# Editing an antibody Fv against FeoA

The target was the ferrous iron transporter FeoA domain-containing protein from *Pyrodictium occultum*.

Target sequence: MVDEILRRPDPSGRYVIVVRRTSTSWEELKKLLKGYGLEVEEAGDVVILRTRSRRIAREVALQALKMGILDSG

Starting Fv, numbered sequentially along each chain: VH: QVQLVQSGAEVKKTGSSVKVSCKASGYPFKYLYIHWVRQAPGQALEWMGHFYPLDDESKYNDKFKGRVTLTVDRSMSTAYMELSSLRSEDTAMYYCKTSILVFDYWGQGTMVTVSS VL: DIVMTQSPDSLAVSLGERATINCKSSQSLINENSGISMLTWYQQKPGQPPKLLIYWASTRASGVPDRFSGSGSGTDFTLTISSLQAEDVAVYYCQNDLTDVLTFGQGTKVEIK

A model of the two together, with the target as the first chain:
């Protein structure tokens, strides 16, 4: 699952991480992301996170996986 | 959380090689950037290189002139740093480290002593 | 590579007094997407690995006492210990956290006067 996120950036060269929007877990993750400047799109039950950095995408996906909110689609 | 546990202290002669291990747990190993940093007694921290297991990607500090080789054993979740052609100035504490976002993780260090 | 330069190399401060450590980077450490300076401070005691004190130039890591504060932006940074305690005797390092090539300042040894 993390492999798929890292394998294929979108046509604009951005890596996409989708997380489930829970009030507690998303709010915690959001604080940890502040310094990295990801693009954030809240879309109902999910949040779509975008970055051109493969390294940051990896780290965000791993943290979301640990928190149990990484959306597998 | 990530834990990094390193191999024990080494005493080596000049001209030989040393291989330090760093066993990781707590996250899927293949996604960890493993950095190696050393510190000679009373001296500053010095980055040696890093290895990214997912892509078999490595990057080295040119100061070491190809004497450093970074490898992994994915089945053992273990990173290795090998330093060859040892000199007395290679006497140092050797650390592995990784980070995930703001979370920072260091191994306990491996003392390598090089004598004539 | 980004060169990190600290000053002073060593510092003797009386218990309860202020200690001030400066760090300068050869290039801006600002993450262009966030506007945040990606500067890390470490504390290191003899025989131990470095311990994270401050990240993003001014944010204290979990469990770090209020007397530690970080300030500065871009290329110029300061670590302040507002009231030095005996347990604060250590070497302090700044580190570039903007790139994946880790570069460290040379360290500042803090001692009790």
């Amino acid at each position: 699952m993390v492999d798929e996120i890292l394998r294929r950036p979108d046509p604009s060269g951005r890596y996409v991480i989708v997380v489930r929007r829970t009030s507690t877990s998303w709010e915690e993750l959001k604080k940890l992301l502040k310094g990295y400047g990801l693009e954030v799109e809240e879309a109902g039950d999910v949040v779509i996170l975008r970055t051109r950095s493969r390294r940051i995408a990896r780290e965000v996906a791993l943290q979301a996986l640990k928190m149990g909110i990484l959306d597998s689609g | 959380q990530v834990q990094l546990v390193q191999s024990g202290a080494e005493v080596k002669k000049t001209g030989s090689s040393v291989k330090v291990s760093c066993k990781a747990s707590g996250y899927p190993f293949k996604y960890l950037y493993i950095h190696w940093v050393r510190q000679a007694p009373g001296q500053a921290l010095e980055w040696m290189g890093h290895f990214y297991p997912l892509d078999d990607e490595s990057k080295y500090n040119d100061k070491f002139k190809g004497r450093v080789t970074l490898t992994v054993d994915r089945s053992m979740s273990t990173a290795y740093m090998e330093l060859s052609s040892l000199r007395s100035e290679d006497t140092a504490m050797y650390y592995c480290k990784t980070s995930i976002l703001v979370f920072d993780y260091w191994g306990q260090g491996t003392m390598v002593t090089v004598s004539s | 590579d980004i060169v990190m330069t600290q000053s002073p190399d060593s510092l003797a401060v009386s218990l309860g007094e202020r200690a001030t450590i400066n760090c300068k980077s050869s290039q801006s450490l600002i993450n262009e997407n966030s506007g945040i300076s990606m500067l890390t401070w470490y504390q290191q005691k003899p025989g131990q690995p470095p311990k994270l004190l401050i990240y993003w130039a001014s944010t204290r890591a979990s469990g770090v006492p209020d007397r530690f504060s970080g300030s500065g932006s871009g290329t110029d940074f300061t670590l302040t210990i507002s009231s030095l305690q005996a347990e604060d005797v250590a070497v302090y390092y700044c580190q570039n956290d903007l790139t994946d090539v880790l570069t460290f300042g040379q360290g500042t040894k803090v001692e009790i006067k």

Nothing was tested at the bench, so every structure and every effect on binding here is a model's prediction.

## Mutant 1

Heavy L54→G, heavy S99→H and light S58→D left predicted affinity about the same. Heavy L54, in CDR-H2, had only grazed target D3 and L6, and glycine gave that up. Histidine in CDR-H3 brushed target R55 and E59, while light position 58 made no steady contact either way. The starting design remained the parent sequence.

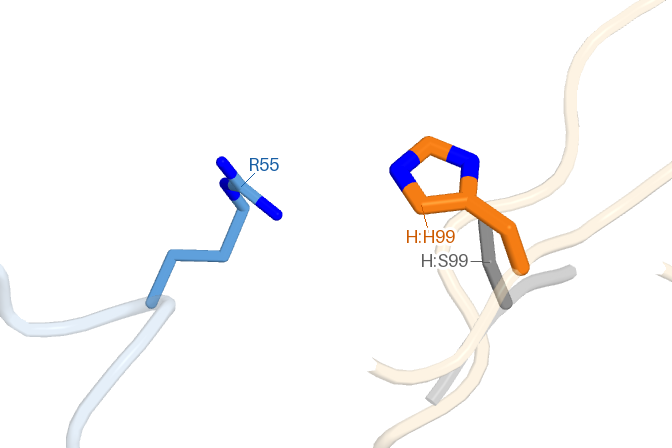
Heavy S99→H beside target R55, with the old side chain gray, the new one orange and the target blue. Only one of the repeated predictions is pictured each time, with dashes for its possible hydrogen bonds; a bond that most other predictions lack is treated as absent in the text.

## Mutant 2

With heavy L32→Y and V102→P, the Fv was far less likely to bind, by the model, and had no reliable pose. Heavy L32 had made no steady contact, but V102 in CDR-H3 had packed against target Y36 and hydrogen-bonded to it through the backbone. Proline lacks an amide hydrogen and restricts loop shape, which may have disrupted that arrangement.

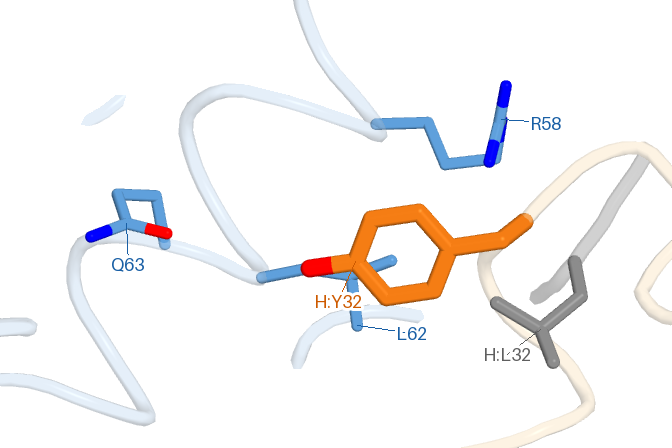
Heavy L32→Y overlaid on the parent pose, near target R58, L62 and Q63.

## Mutant 3

Light S34→Y and I36→W made the modelled interaction much weaker. In CDR-L1, the serine had hydrogen-bonded to the backbone of target G35, and the isoleucine had rested on target K34 and G35. The mutant could not be placed with confidence, perhaps because two large rings would not fit so close to the target's backbone.

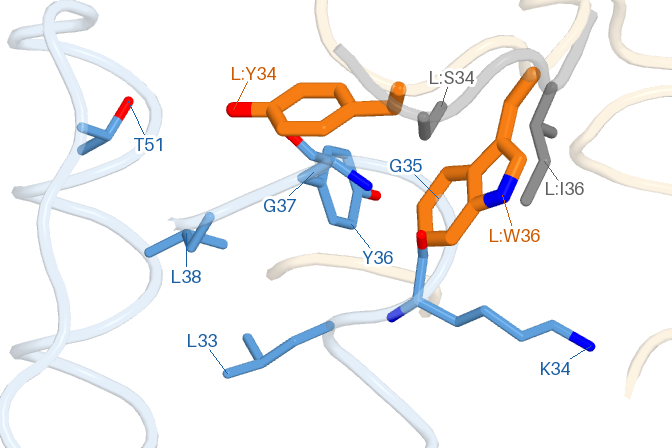
Light S34→Y and I36→W overlaid on the parent pose, by target K34, G35, Y36 and G37.

## Mutant 4

Heavy Y33→D and L54→Y raised predicted affinity. Position 33 in CDR-H1 traded packing on target R58 for packing and a salt bridge with target R55. The new heavy Y54 took up contact with R58, and heavy Y52 gained contact with R55. An acid and an aromatic ring both suit arginine, so either edit could have helped. Both entered the parent sequence.

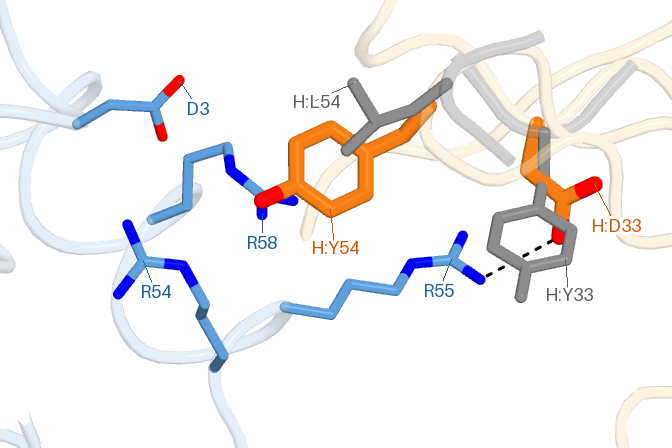
Heavy L54→Y and Y33→D near target R54, R55 and R58, with the old binder overlaid on the new pose.

## Mutant 5

After heavy Y31→F and D33→E, predicted affinity was lower. Without its hydroxyl, position 31 lost a hydrogen bond to target D3. It also left target R58, keeping only L62. Glutamate preserved the salt bridge to target R55 but not the packing, and heavy Y54 came off R58. These small chemical changes seem to have loosened several contacts.

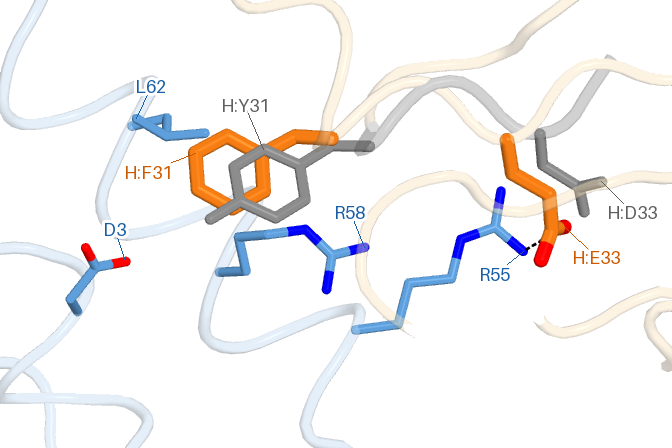
Heavy Y31→F and D33→E with target D3, R55, R58 and L62.

## Mutant 6

Heavy D33→Y and S99→N weakened the modelled interaction. The restored tyrosine packed on target R55 but could not form a salt bridge, and asparagine only skimmed target E59. Heavy I100 also lost its packing on E59. Gains elsewhere, including a salt bridge from heavy D55 to target R54, apparently did not compensate.

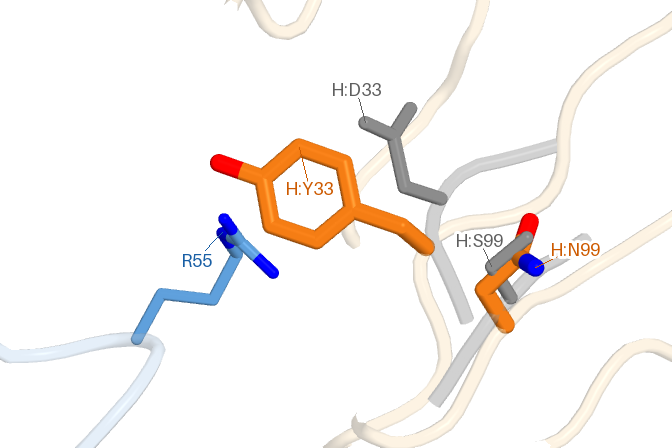
Heavy D33→Y and S99→N beside target R55.

## Mutant 7

Combining heavy D33→S, Y52→K and L101→I made binding far less likely by the model, which found no dependable pose. Serine removed the acid paired with target R55, and lysine put a positive charge where tyrosine had met target R55 and R58. Heavy L101 in CDR-H3 had nestled among target L33, Y36, E59 and Q63, where isoleucine's earlier branch may fit poorly. Any of the three could have been responsible.

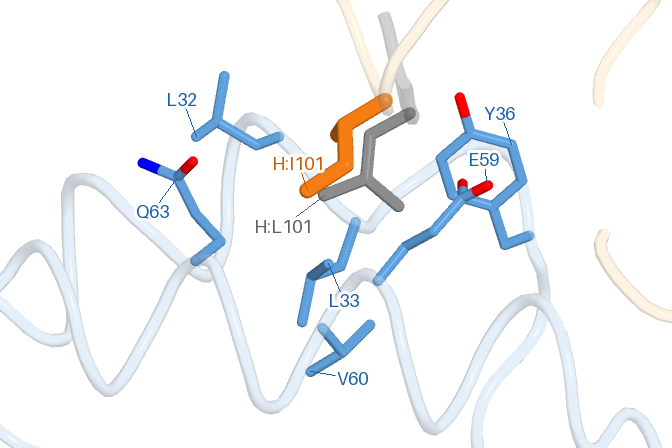
Heavy L101→I overlaid on the parent pose, among target L33, Y36, E59 and Q63.

## Mutant 8

Heavy L101→D with light W56→I gave much lower predicted affinity and no trustworthy pose. Aspartate would bring a charge into the leucine's partly hydrophobic pocket, next to the like charge of target E59. Light W56 in CDR-L2 had spanned target L32, K34, G35 and Y36, probably too broad a surface for isoleucine to cover.

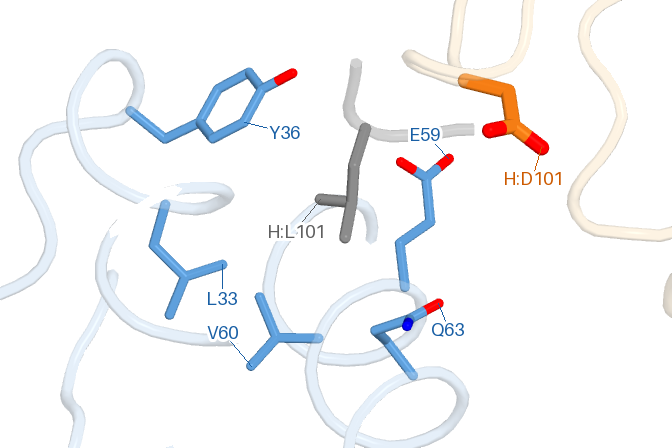
Heavy L101→D overlaid on the parent pose, near target Y36, E59 and V60.

## Mutant 9

For heavy Y52→H and light S34→G, the modelled interaction was far weaker. Histidine packed on target R58 without the tyrosine's hydrogen bond, and glycine dropped the serine's bond to target G35. The pose shifted: heavy Y27 and P28 picked up target K66, while heavy K30 and Y31 lost their polar links to target D3.

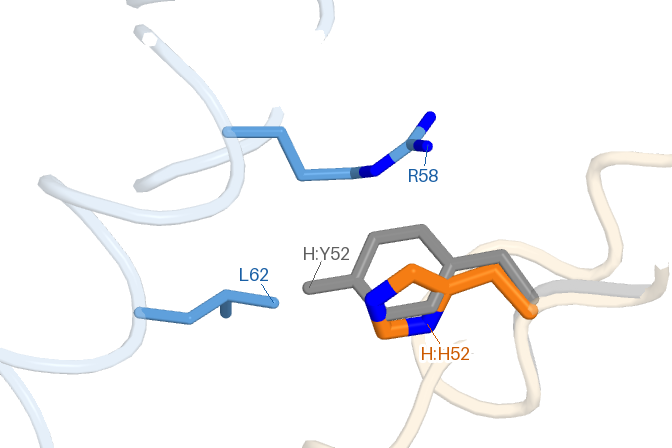
Heavy Y52→H near target R58 and L62, with the old binder overlaid on the new pose.

## Mutant 10

Heavy Y52→L, S99→F and F103→L made the Fv more likely to bind, by the model. Heavy L52 packed on target R58, heavy L103 kept the contact with target L32, and heavy F99 made only glancing contact with target R55 and E59. Nearby, heavy Y31 gained a backbone hydrogen bond to R58, Y27 reached target K66, and Y54 moved from R58 to target L6.

Heavy D33 lost its salt bridge, so that pairing was evidently dispensable here. The contacts did not single out a cause for the gain, and all three edits joined the parent sequence.

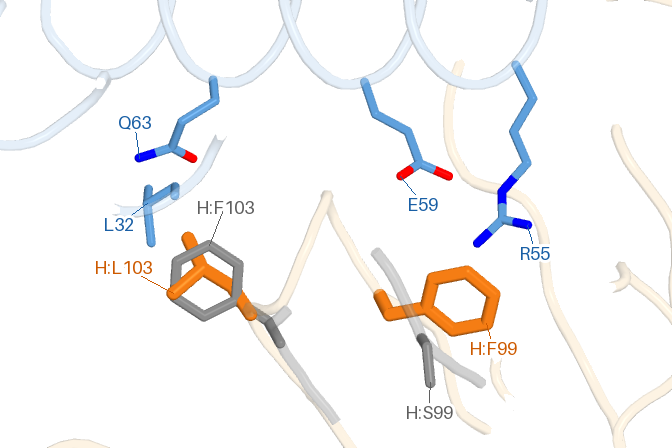
Heavy F103→L and S99→F with target L32, R55, E59 and Q63.

## Mutant 11

Heavy L103→V and light M38→V lowered predicted affinity sharply. The heavy-chain valine hardly reached target L32, and the light-chain one lost methionine's packing on target G35 and Y36. Both replacements were hydrophobic but probably too short.

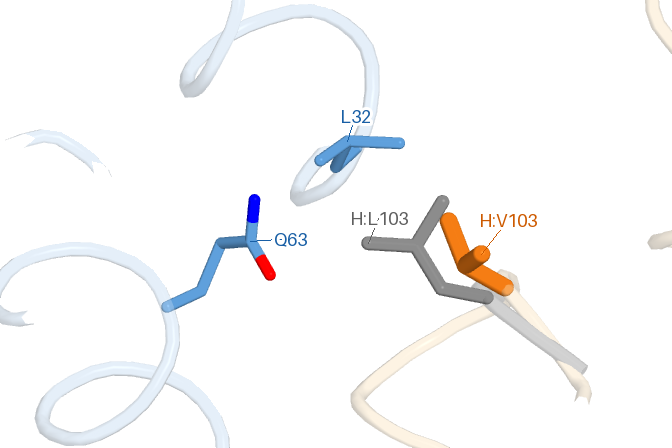
Heavy L103→V near target L32 and Q63.

## Mutant 12

Light S34→G and T99→Y left the Fv much less likely to bind, by the model. Glycine again gave up the hydrogen bond to target G35, while the CDR-L3 tyrosine only brushed target R54 and R55. As in mutant 9, the pose shifted and heavy K30 lost its salt bridge to target D3. The repeat suggested that the serine helped hold the Fv in register, although it was never changed alone.

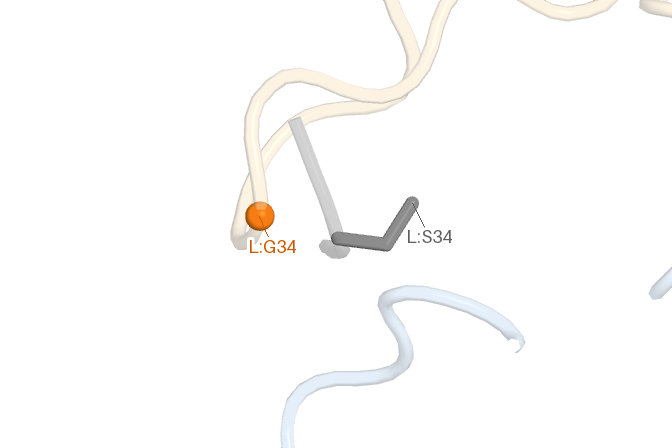
Light S34→G, with the old binder overlaid on the new pose and no target residue near enough to draw.

## Mutant 13

With heavy G26→E and P28→I, the modelled interaction got stronger. Proline had scarcely met target L62, whereas isoleucine packed on both L62 and K66, taking over from heavy Y27. Heavy I100 gained target Q63 and K66, and heavy Y54 hydrogen-bonded to target D3, although heavy L101 lost target L33.

Isoleucine suits a leucine and the hydrocarbon stem of a lysine, making it the likelier contributor, since heavy E26 made no steady contact. The edits were not separated, and both were carried forward.

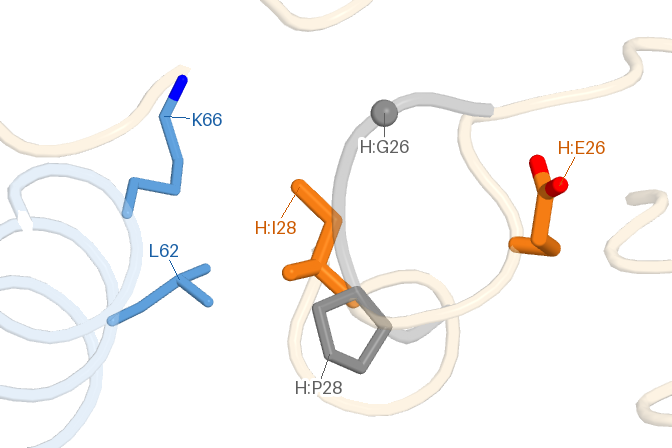
Heavy P28→I and G26→E with target L62 and K66.

## Mutant 14

Heavy Y54→E and light N31→D produced far lower predicted affinity. Glutamate formed salt bridges with target R54 and R58, but it replaced the tyrosine's hydrogen bond and packing at target D3 and L6, and put a like charge close to D3. Light position 31 lost its faint contact with target G35 and Y36, while light I36 came off target K34 and light M38 off Y36. Repulsion and lost packing plausibly outweighed the new salt bridges.

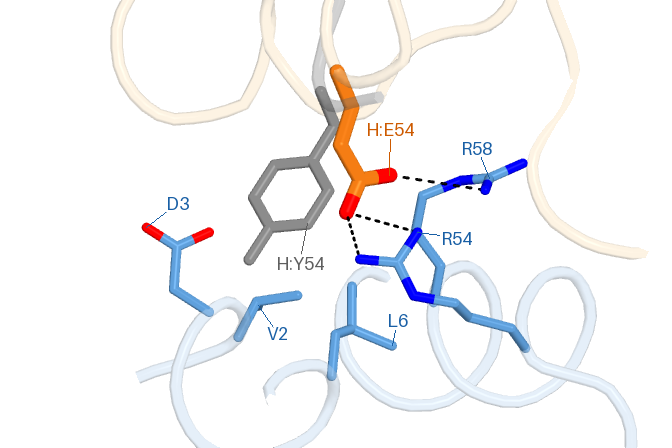
Heavy Y54→E among target D3, L6, R54 and R58.

## Mutant 15

Heavy Y54→V, D55→L and Y105→G weakened the modelled interaction. Valine still packed on target D3 but lost the hydrogen bond and target L6. Leucine swapped a salt bridge with target R54 for packing, though heavy E57 supplied a replacement bridge. Glycine gave up a marginal contact with target K66. Heavy L101 and V102 also lost packing on target V60 and Y36, respectively, so the cost may have extended beyond the edited sites.

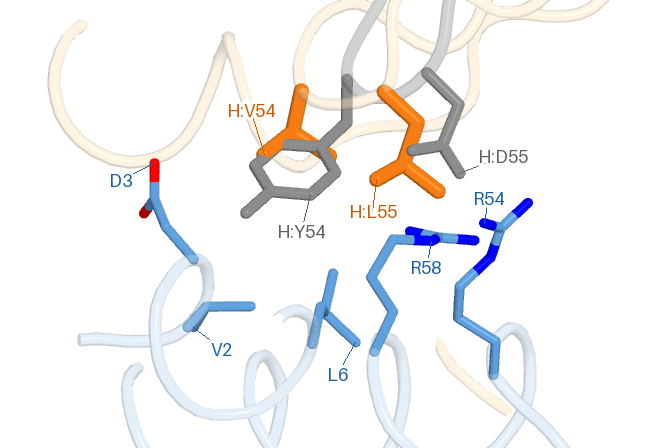
Heavy Y54→V and D55→L near target D3, L6 and R54.

## Mutant 16

After heavy L52→D and L101→W, predicted affinity was much lower, and no pose was convincing. Aspartate might have paired with target R58, where leucine had packed. Tryptophan, however, was probably too large for the space among target Y36, E59, V60 and Q63.

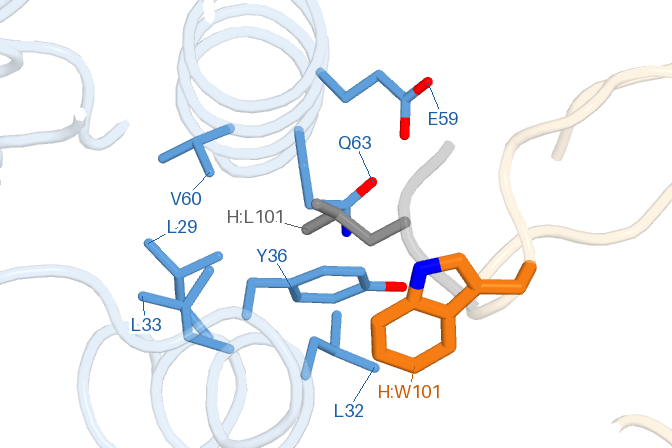
Heavy L101→W overlaid on the parent pose, among target Y36, E59, V60 and Q63.

## Mutant 17

Heavy F99→G and L101→I made the Fv far less likely to bind, by the model. Heavy F99 had by now been packing on target E59, and L101 had filled its pocket, but neither replacement held a steady contact. Between them, heavy I100 lost target L62, Q63 and K66. Added flexibility and altered branching may together have unseated CDR-H3, despite a new salt bridge from light D97 to target R55.

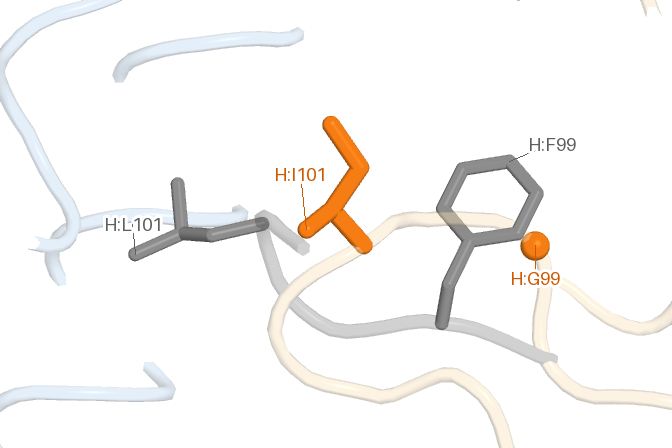
Heavy L101→I and F99→G, with the old binder overlaid on the new pose and no target residue within drawing range.

## Mutant 18

With heavy Y31→Q, heavy V102→I and light S34→I, the modelled interaction became much weaker and the pose uncertain. Glutamine removed a ring that had packed on target V2, D3 and L62. The isoleucines added bulk beside target Y36 and removed the hydroxyl facing target G35. With three contact sites changed together, the cause could not be assigned.

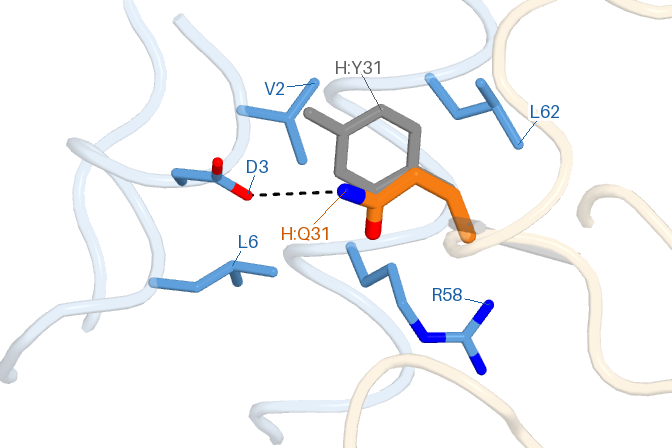
Heavy Y31→Q near target V2, D3, R58 and L62.

## The resulting design

Mutant 13 was the best overall, with far higher predicted affinity than the start and a confidently modelled interface. It carried heavy G26→E, P28→I, Y33→D, Y52→L, L54→Y, S99→F and F103→L, with the light chain unchanged.

Final sequence: VH: QVQLVQSGAEVKKTGSSVKVSCKASEYIFKYLDIHWVRQAPGQALEWMGHFLPYDDESKYNDKFKGRVTLTVDRSMSTAYMELSSLRSEDTAMYYCKTFILVLDYWGQGTMVTVSS VL: DIVMTQSPDSLAVSLGERATINCKSSQSLINENSGISMLTWYQQKPGQPPKLLIYWASTRASGVPDRFSGSGSGTDFTLTISSLQAEDVAVYYCQNDLTDVLTFGQGTKVEIK

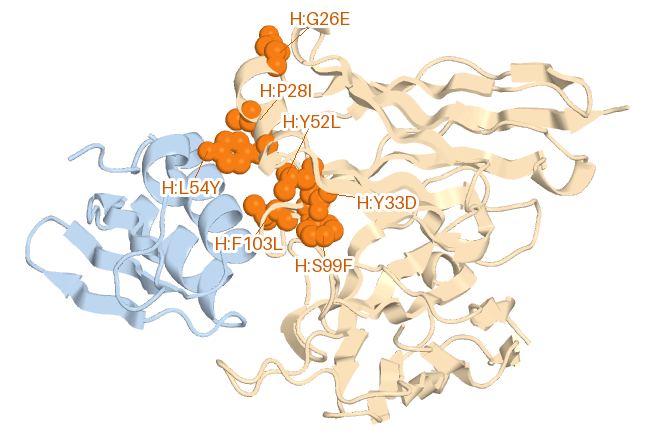
The whole final complex, with the target pale blue, the binder pale orange and side chains that differ from the start as orange spheres.

## What this target wants

Because edits came in groups, these preferences are inferences. At the centre, the predictions favor leucine at heavy 101, packed among target Y36, E59, V60 and Q63. Every mutant replacing it fared far worse. Around it they favor hydrophobic heavy I100, V102 and L103, with F99 against target E59.

Along the target's K34–G37 stretch, they favor the original light chain: a small hydrogen-bonding serine at 34, with I36, M38 and W56 providing packing.

Near target D3, they favor a positive heavy K30 and tyrosines at heavy 31 and 54, which both pack and hydrogen-bond. Aliphatic heavy I28 suits target L62 and K66, heavy L52 suits target R58, and acidic heavy D55 suits target R54.

The predictions argue against an acid beside target D3 or in the central pocket, bulky rings at light 34 and 36, proline at heavy 102, and shortening heavy L103 and light M38. Extra salt bridges did not rescue mutants that had lost packing.